# A nanobody against a META domain: one variant at a time

A lysine stands out on a loop of the target, a META domain-containing protein from Aestuariicella. In the starting model, five nanobody side chains gather around it, two of them aspartates facing its positive charge.

Target sequence: MARQIIPTTCLLALVLGGGCTMKDDAQSAQTLSGVWHVDYIEGRGVIDNSPAHYQFHADNQLSGHATCNQFSGAYSVEQGEITIGELATTRKMCPPALMEQEQRLLEALKRVKRWKTDNGLMYLFDANGAELFRGGPWNK

Starting nanobody: QVQLQESGGGLVQAGGSLRLSCAASGSTLRIITAGWYRQAPGKQREFVAISIDRITYYAGSVKGRFTISRDNAKNTVYLQMNSLEPEDTAVYYCNVDDPFDDYWGQGTQVTVSA

Structure prediction before any mutation:
Amino acid sequence: MARQIIPTTCLLALVLGGGCTMKDDAQSAQTLSGVWHVDYIEGRGVIDNSPAHYQFHADNQLSGHATCNQFSGAYSVEQGEITIGELATTRKMCPPALMEQEQRLLEALKRVKRWKTDNGLMYLFDANGAELFRGGPWNK
Amino acid sequence: QVQLQESGGGLVQAGGSLRLSCAASGSTLRIITAGWYRQAPGKQREFVAISIDRITYYAGSVKGRFTISRDNAKNTVYLQMNSLEPEDTAVYYCNVDDPFDDYWGQGTQVTVSA
């Protein structure tokens, strides 16, 4: 009985170019955690005493309040980039000023790709780095 | 489990008044918005009054006649309806939001006769 041994040579390509740190591949999930008030939508201030807020949950669910209606949907994070799926909303009607803000909020939310926290504030950005949302922690 | 219970509906003559109440039971809510909506037969549910913190909003057809208020100690939302008109005839629904959940009552009938 002759056993054939097939030599498998694994080519190890040693690329000794610049050491990339893996820390920058994804921003810390801790910086995305928490419940955040919406103070600005695309640089425009929200209505007085606006209830708008959101939370990215650890179970890949996004939920919040869009000014009039509640919303929810799935999200994912890959290499520091957020992808927000289809959003479901409740369907009550509010005065025009509240509905207009809600529409701006929901449309901007669909474009969110990146985030940062700075001095206790959350910033959300589109793919081009334009600010979509800014706000502080939701206070109870 | 939160439940909303409306009361205070009924039949009233035009020009009369009613006060609707909406009591939350089951657990204590952290209410961020409270509102009243109404639906006449064959029509869509429409906004009547909303309270967000200390700011109130009213539908144009009820402004000056209706007042939304809250009693946080009783976990209750009110709608005072004055100078009632036949066009105010509808089922009235209470709506309350906490931070992530939306609650509705079962509705109370208001009928305003000429």

Both chains are numbered sequentially, without an antibody numbering scheme. Every structure and binding effect here is calculated, not measured.

That lysine is the target's Lys92. The nanobody's third binding loop, CDR3, reaches from it across strands bearing the target's His53, His65 and Gln70. CDR1 lies near the target's Trp138, and CDR2 near its Asn49 and Pro51. Each variant makes swaps in the nanobody and is compared with the template, the best design so far.

## Ile55Thr

This swap is predicted to be neutral. In CDR2, Ile55 rests against the target's Asp48 and Asn49, whereas threonine hydrogen-bonds to Asn49. This polar edge seems to accept either kind of contact, and the template keeps isoleucine.

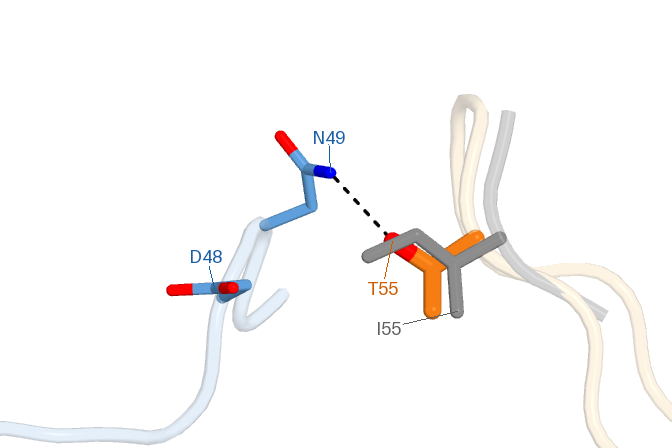
Ile55Thr beside the target's Asp48 and Asn49, with the old side chain gray, the new one orange and target residues blue. Only one of the repeated predictions is pictured each time, with dashes for its possible hydrogen bonds; the text goes by what most predictions agree on, which may be fewer bonds.

## Ile32Met + Arg54Leu + Asp98Phe

Predicted affinity is about unchanged. Flexible Met32 keeps isoleucine's contacts with the target's His65 and Trp138 and adds Pro51 and His53. Position 54 only grazes the target either way, and Phe98 retains the backbone hydrogen bond to the target's Gln70. The nanobody's Arg30 loses several contacts, so gains and losses may cancel. No swap is kept.

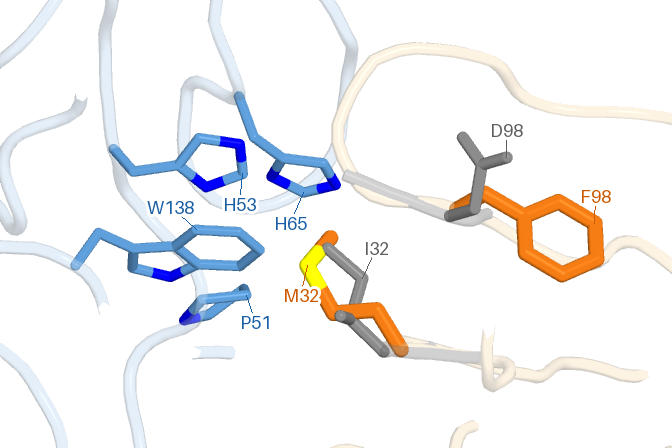
Ile32Met and Asp98Phe with the target's Pro51, His53, His65 and Trp138.

## Asn95Arg + Phe100Asn + Asp102Asn

The variant comes out far behind in the prediction, with no reliable binding pose. In the template, Asn95 hydrogen-bonds to the target's Lys92, Asp102 forms a salt bridge with it, and Phe100 covers the strands around His53. The swaps put a positive charge beside the lysine, remove a negative one and give up an aromatic ring. Any of these could be responsible.

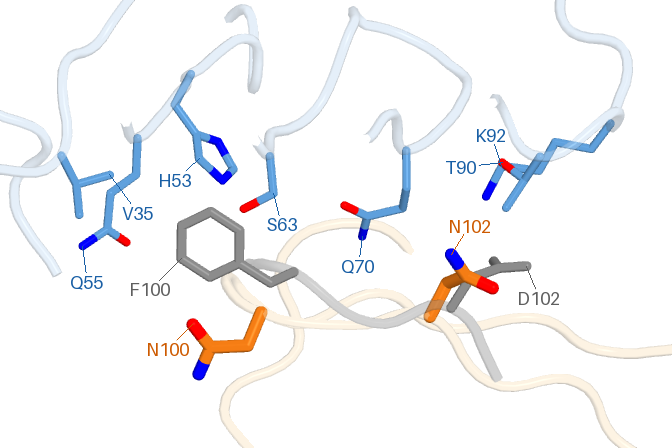
Phe100Asn and Asp102Asn, overlaid on the template's pose near the target's His53, Gln55 and Lys92.

## Asp97Gly

The modelled interaction gets weaker. Asp97, in CDR3, links two parts of the target through a hydrogen bond to His65 and a salt bridge to Lys92. Glycine has no side chain and holds no stable contact. The nanobody's Phe100 and Asp102 also lose some packing, which suggests that the aspartate helps seat the loop.

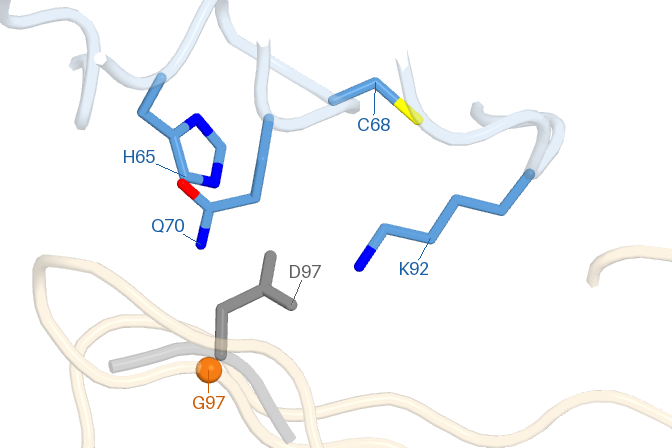
Asp97Gly near the target's His65, Gln70 and Lys92.

## Asp101Asn

Predicted affinity is higher, and this variant becomes the template. Both residues hydrogen-bond to the target's Gln70 through the backbone, so the contacts do not explain the gain. Removing a charge that has no salt-bridge partner on the target may make it cheaper to shed water on binding.

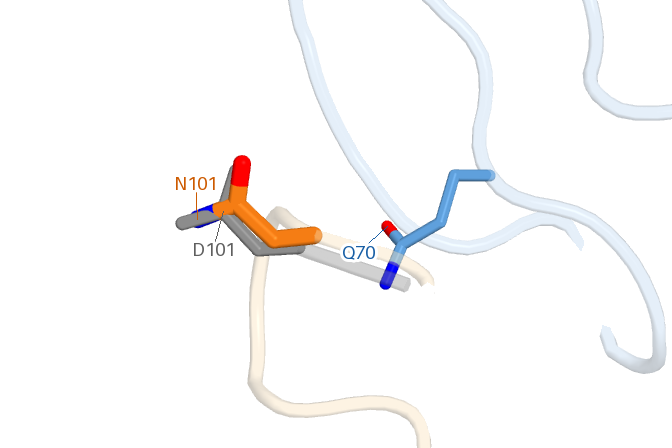
Asp101Asn beside the target's Gln70.

## Ile52Leu

Leucine comes out ahead in the prediction and joins the template. This CDR2 position keeps its contact with the target's Pro51 but trades Leu98 for Asn49, while the nanobody's Asp53 loses a hydrogen bond to Asn49. Leucine branches farther from the backbone than isoleucine and may fit this loop better.

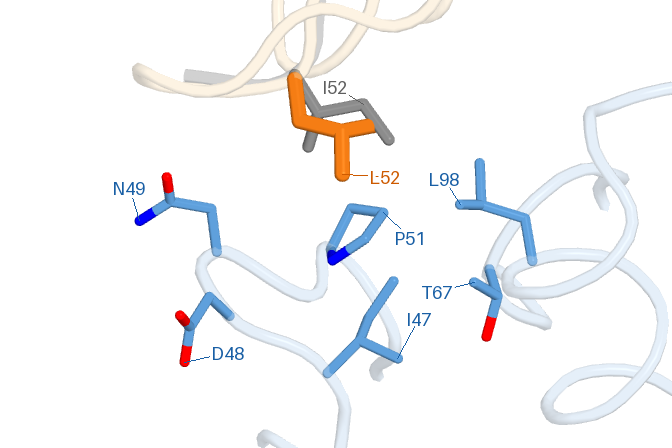
Ile52Leu among the target's Asn49, Pro51 and Leu98.

## Asp97Met

This swap is predicted to be deleterious. Methionine lies against the target's His65, Asn69 and Gln70, but gives up the hydrogen bond to His65 and the salt bridge to Lys92. Nonpolar packing appears to be a poor substitute for those polar links, and Asp97 stays.

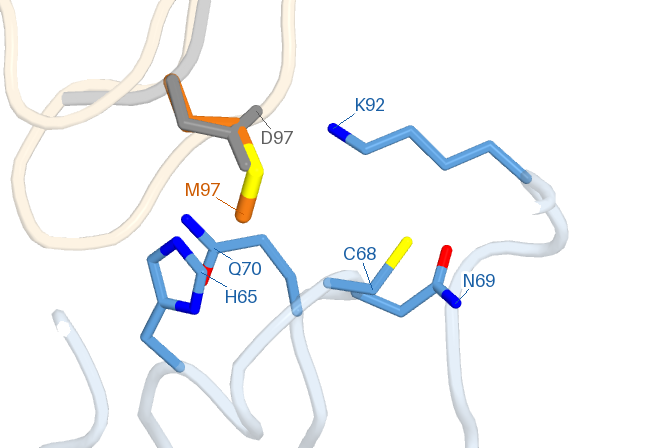
Asp97Met with the target's His65, Asn69, Gln70 and Lys92.

## Arg30Tyr

Predicted affinity is much lower. Tyrosine still touches the target's C-terminal Lys140 but lacks arginine's hydrogen bond to its backbone. Contacts also shift elsewhere: the nanobody's Thr33 leaves the target's Pro51, and Asp97 stops packing against His65. The bulky ring in CDR1 may disturb the wider fit, though the cause is uncertain.

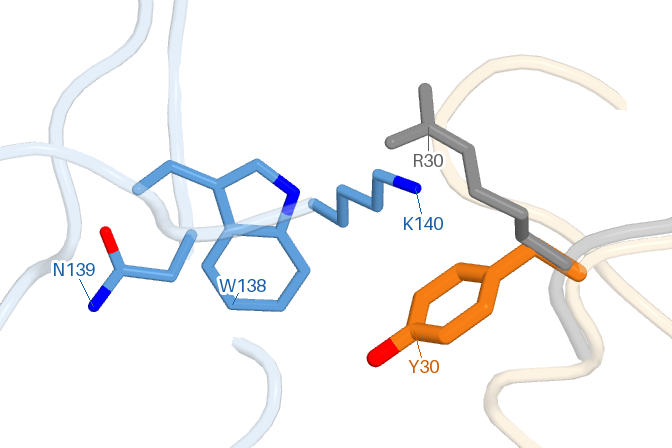
Arg30Tyr near the target's Trp138, Asn139 and Lys140.

## Asp97Arg

The modelled interaction gets much weaker, and no dependable pose emerges. Aspartate's links to the target's His65 and Lys92 give way to a long, positive side chain that would probably repel the lysine. As with glycine and methionine, the carboxylate is gone, and the template stays as it is.

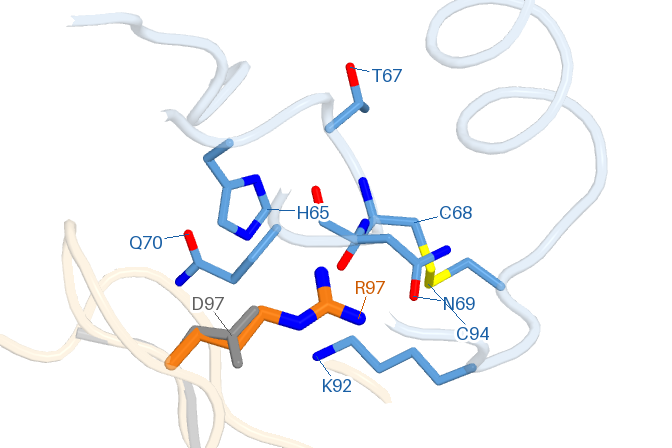
Asp97Arg, overlaid on the template's pose near the target's His65, Gln70 and Lys92.

## Arg54Thr

The prediction puts this variant about level with the template. Arginine merely brushes the target's Asn49, while threonine hydrogen-bonds to it. The nanobody's Leu52 gains a backbone bond to Asn49 too, but Ile55 loses contact with the target's Asp48. Extra hydrogen bonds here may just replace bonds to water. Arg54 remains.

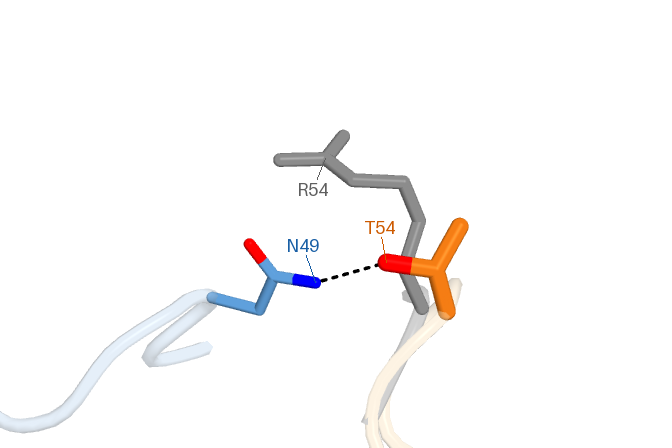
Arg54Thr beside the target's Asn49.

## Ile32Gln + Leu52Gln + Pro99Glu

Together these swaps are predicted to be strongly deleterious, leaving no trustworthy pose. In the template, Ile32 and Pro99 both touch the target's Trp138, and Leu52 sits against Pro51. All three become polar or charged, which probably suits these ring surfaces poorly, but their effects cannot be separated.

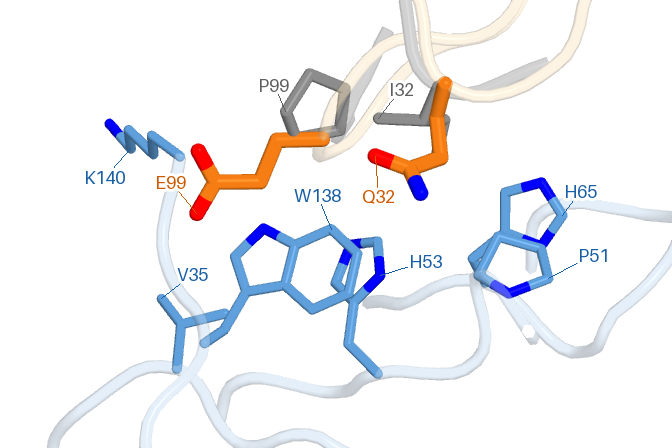
Pro99Glu and Ile32Gln with the target's Pro51, His53, His65 and Trp138.

## Asp98Asn

This variant falls far behind in the prediction. Position 98 keeps its backbone hydrogen bond to the target's Gln70, so the contacts offer no explanation. Phenylalanine was tolerated here alongside other swaps, which argues against a simple need for negative charge. The same swap also helped at position 101, so its effect depends on the setting.

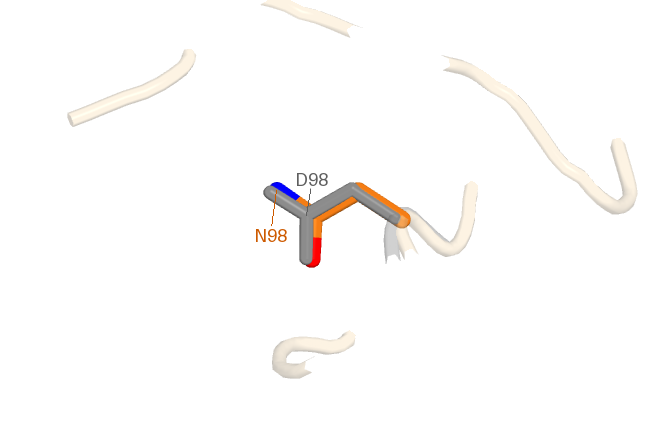
Asp98Asn, with no target residue close enough to be drawn.

## Arg30Glu + Pro99Ile + Asp102Glu

The modelled interaction gets stronger, and all three swaps enter the template. Glu30 loses arginine's backbone bond and only skims the target's Lys140, so losing that bond seems insufficient to explain the tyrosine result. Ile99 keeps proline's backbone bond to the target's His53 and its contact with Trp138, and adds packing against Val35 and His53. Glu102 preserves the Lys92 salt bridge and the Thr90 contact. This variant alone cannot assign the credit.

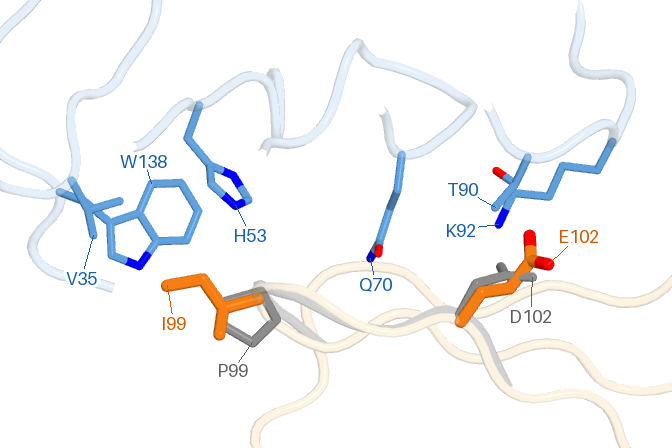
Pro99Ile and Asp102Glu with the target's Val35, His53, Thr90, Lys92 and Trp138.

## Ile99Pro

Restoring proline is predicted to be neutral. It keeps the backbone bond to the target's His53 but loses isoleucine's packing, while the nanobody's Phe100 picks up Val35 and His53. Glu102 also loses its salt bridge. The previous gain therefore seems to owe more to Glu30, Glu102 or both than to Ile99, which nevertheless stays in the template.

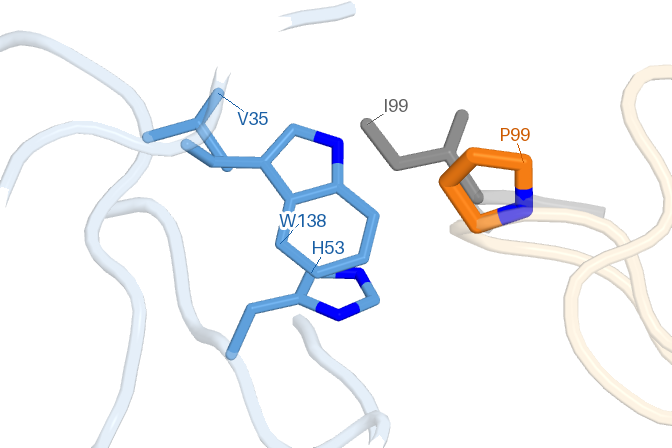
Ile99Pro near the target's Val35, His53 and Trp138.

## Leu52Met + Asp97Asn + Ile99Ala

Predicted affinity is far lower. Met52 exchanges the target's Asn49 for Leu98, and Ala99 retains only the backbone bond to His53. Asn97 resembles aspartate in shape but is uncharged, and it scarcely reaches the target's His65, Gln70 and Lys92. Earlier results make position 97 the leading suspect, although this combination does not isolate it.

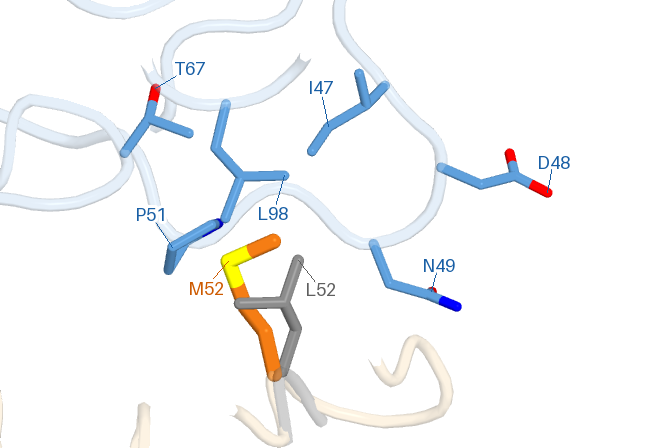
Leu52Met among the target's Asn49, Pro51 and Leu98.

## Ile55Val + Phe100Leu + Asn101Val

The modelled interaction holds about steady, and the template is unchanged. Val55 keeps isoleucine's contacts with the target's Asp48 and Asn49. Leu100 only grazes Gln55 and His57, where phenylalanine packed. Val101 keeps the backbone bond to the target's Gln70, and the nanobody's Glu102 gains one. In this combination, neither the ring at 100 nor the amide at 101 seems essential.

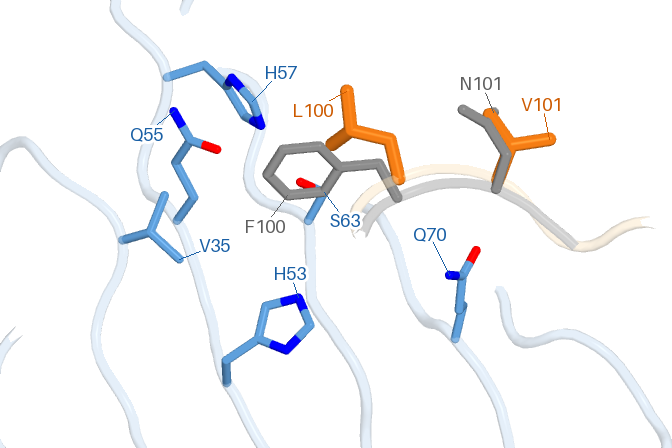
Phe100Leu and Asn101Val with the target's Gln55, His57, Ser63 and Gln70.

## The final design

The best design carries Arg30Glu + Ile52Leu + Pro99Ile + Asp101Asn + Asp102Glu. It comes out far ahead of the start in the prediction, and its interface is modelled with confidence.

Final nanobody: QVQLQESGGGLVQAGGSLRLSCAASGSTLEIITAGWYRQAPGKQREFVAISLDRITYYAGSVKGRFTISRDNAKNTVYLQMNSLEPEDTAVYYCNVDDIFNEYWGQGTQVTVSA

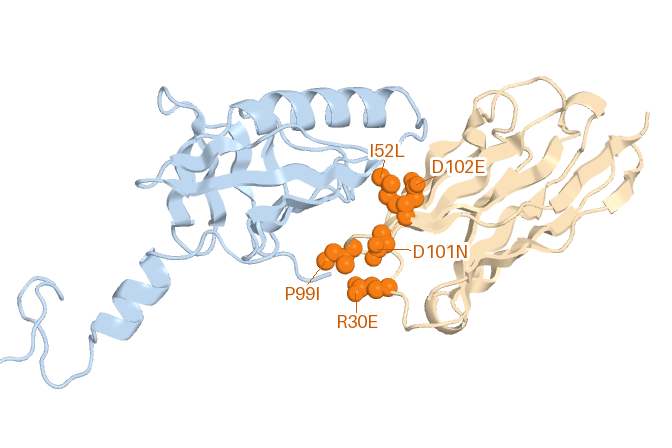
The final complex, with the target pale blue, the nanobody pale orange and side chains that differ from the start as orange spheres.

## What this target wants

Above all, the predictions favor aspartate at nanobody position 97, linking the target's His65 and Lys92. Every variant that replaces it falls behind. The lysine is also surrounded by the nanobody's Asn95, an acidic residue at 102, and framework Tyr37 and Trp104, although the two aromatics are never varied.

The predictions also favor nonpolar side chains at nanobody positions 32, 52 and 99, facing the target's Pro51 and Trp138, with leucine preferred to isoleucine at 52. CDR3 holds the target's His53 and Gln70 through backbone bonds, and an uncharged residue suits position 101. Positions 54 and 55 tolerate the swaps tried.

The models argue against arginine near the target's Lys92, tyrosine at nanobody position 30, asparagine at 98, and making the nonpolar trio polar all at once.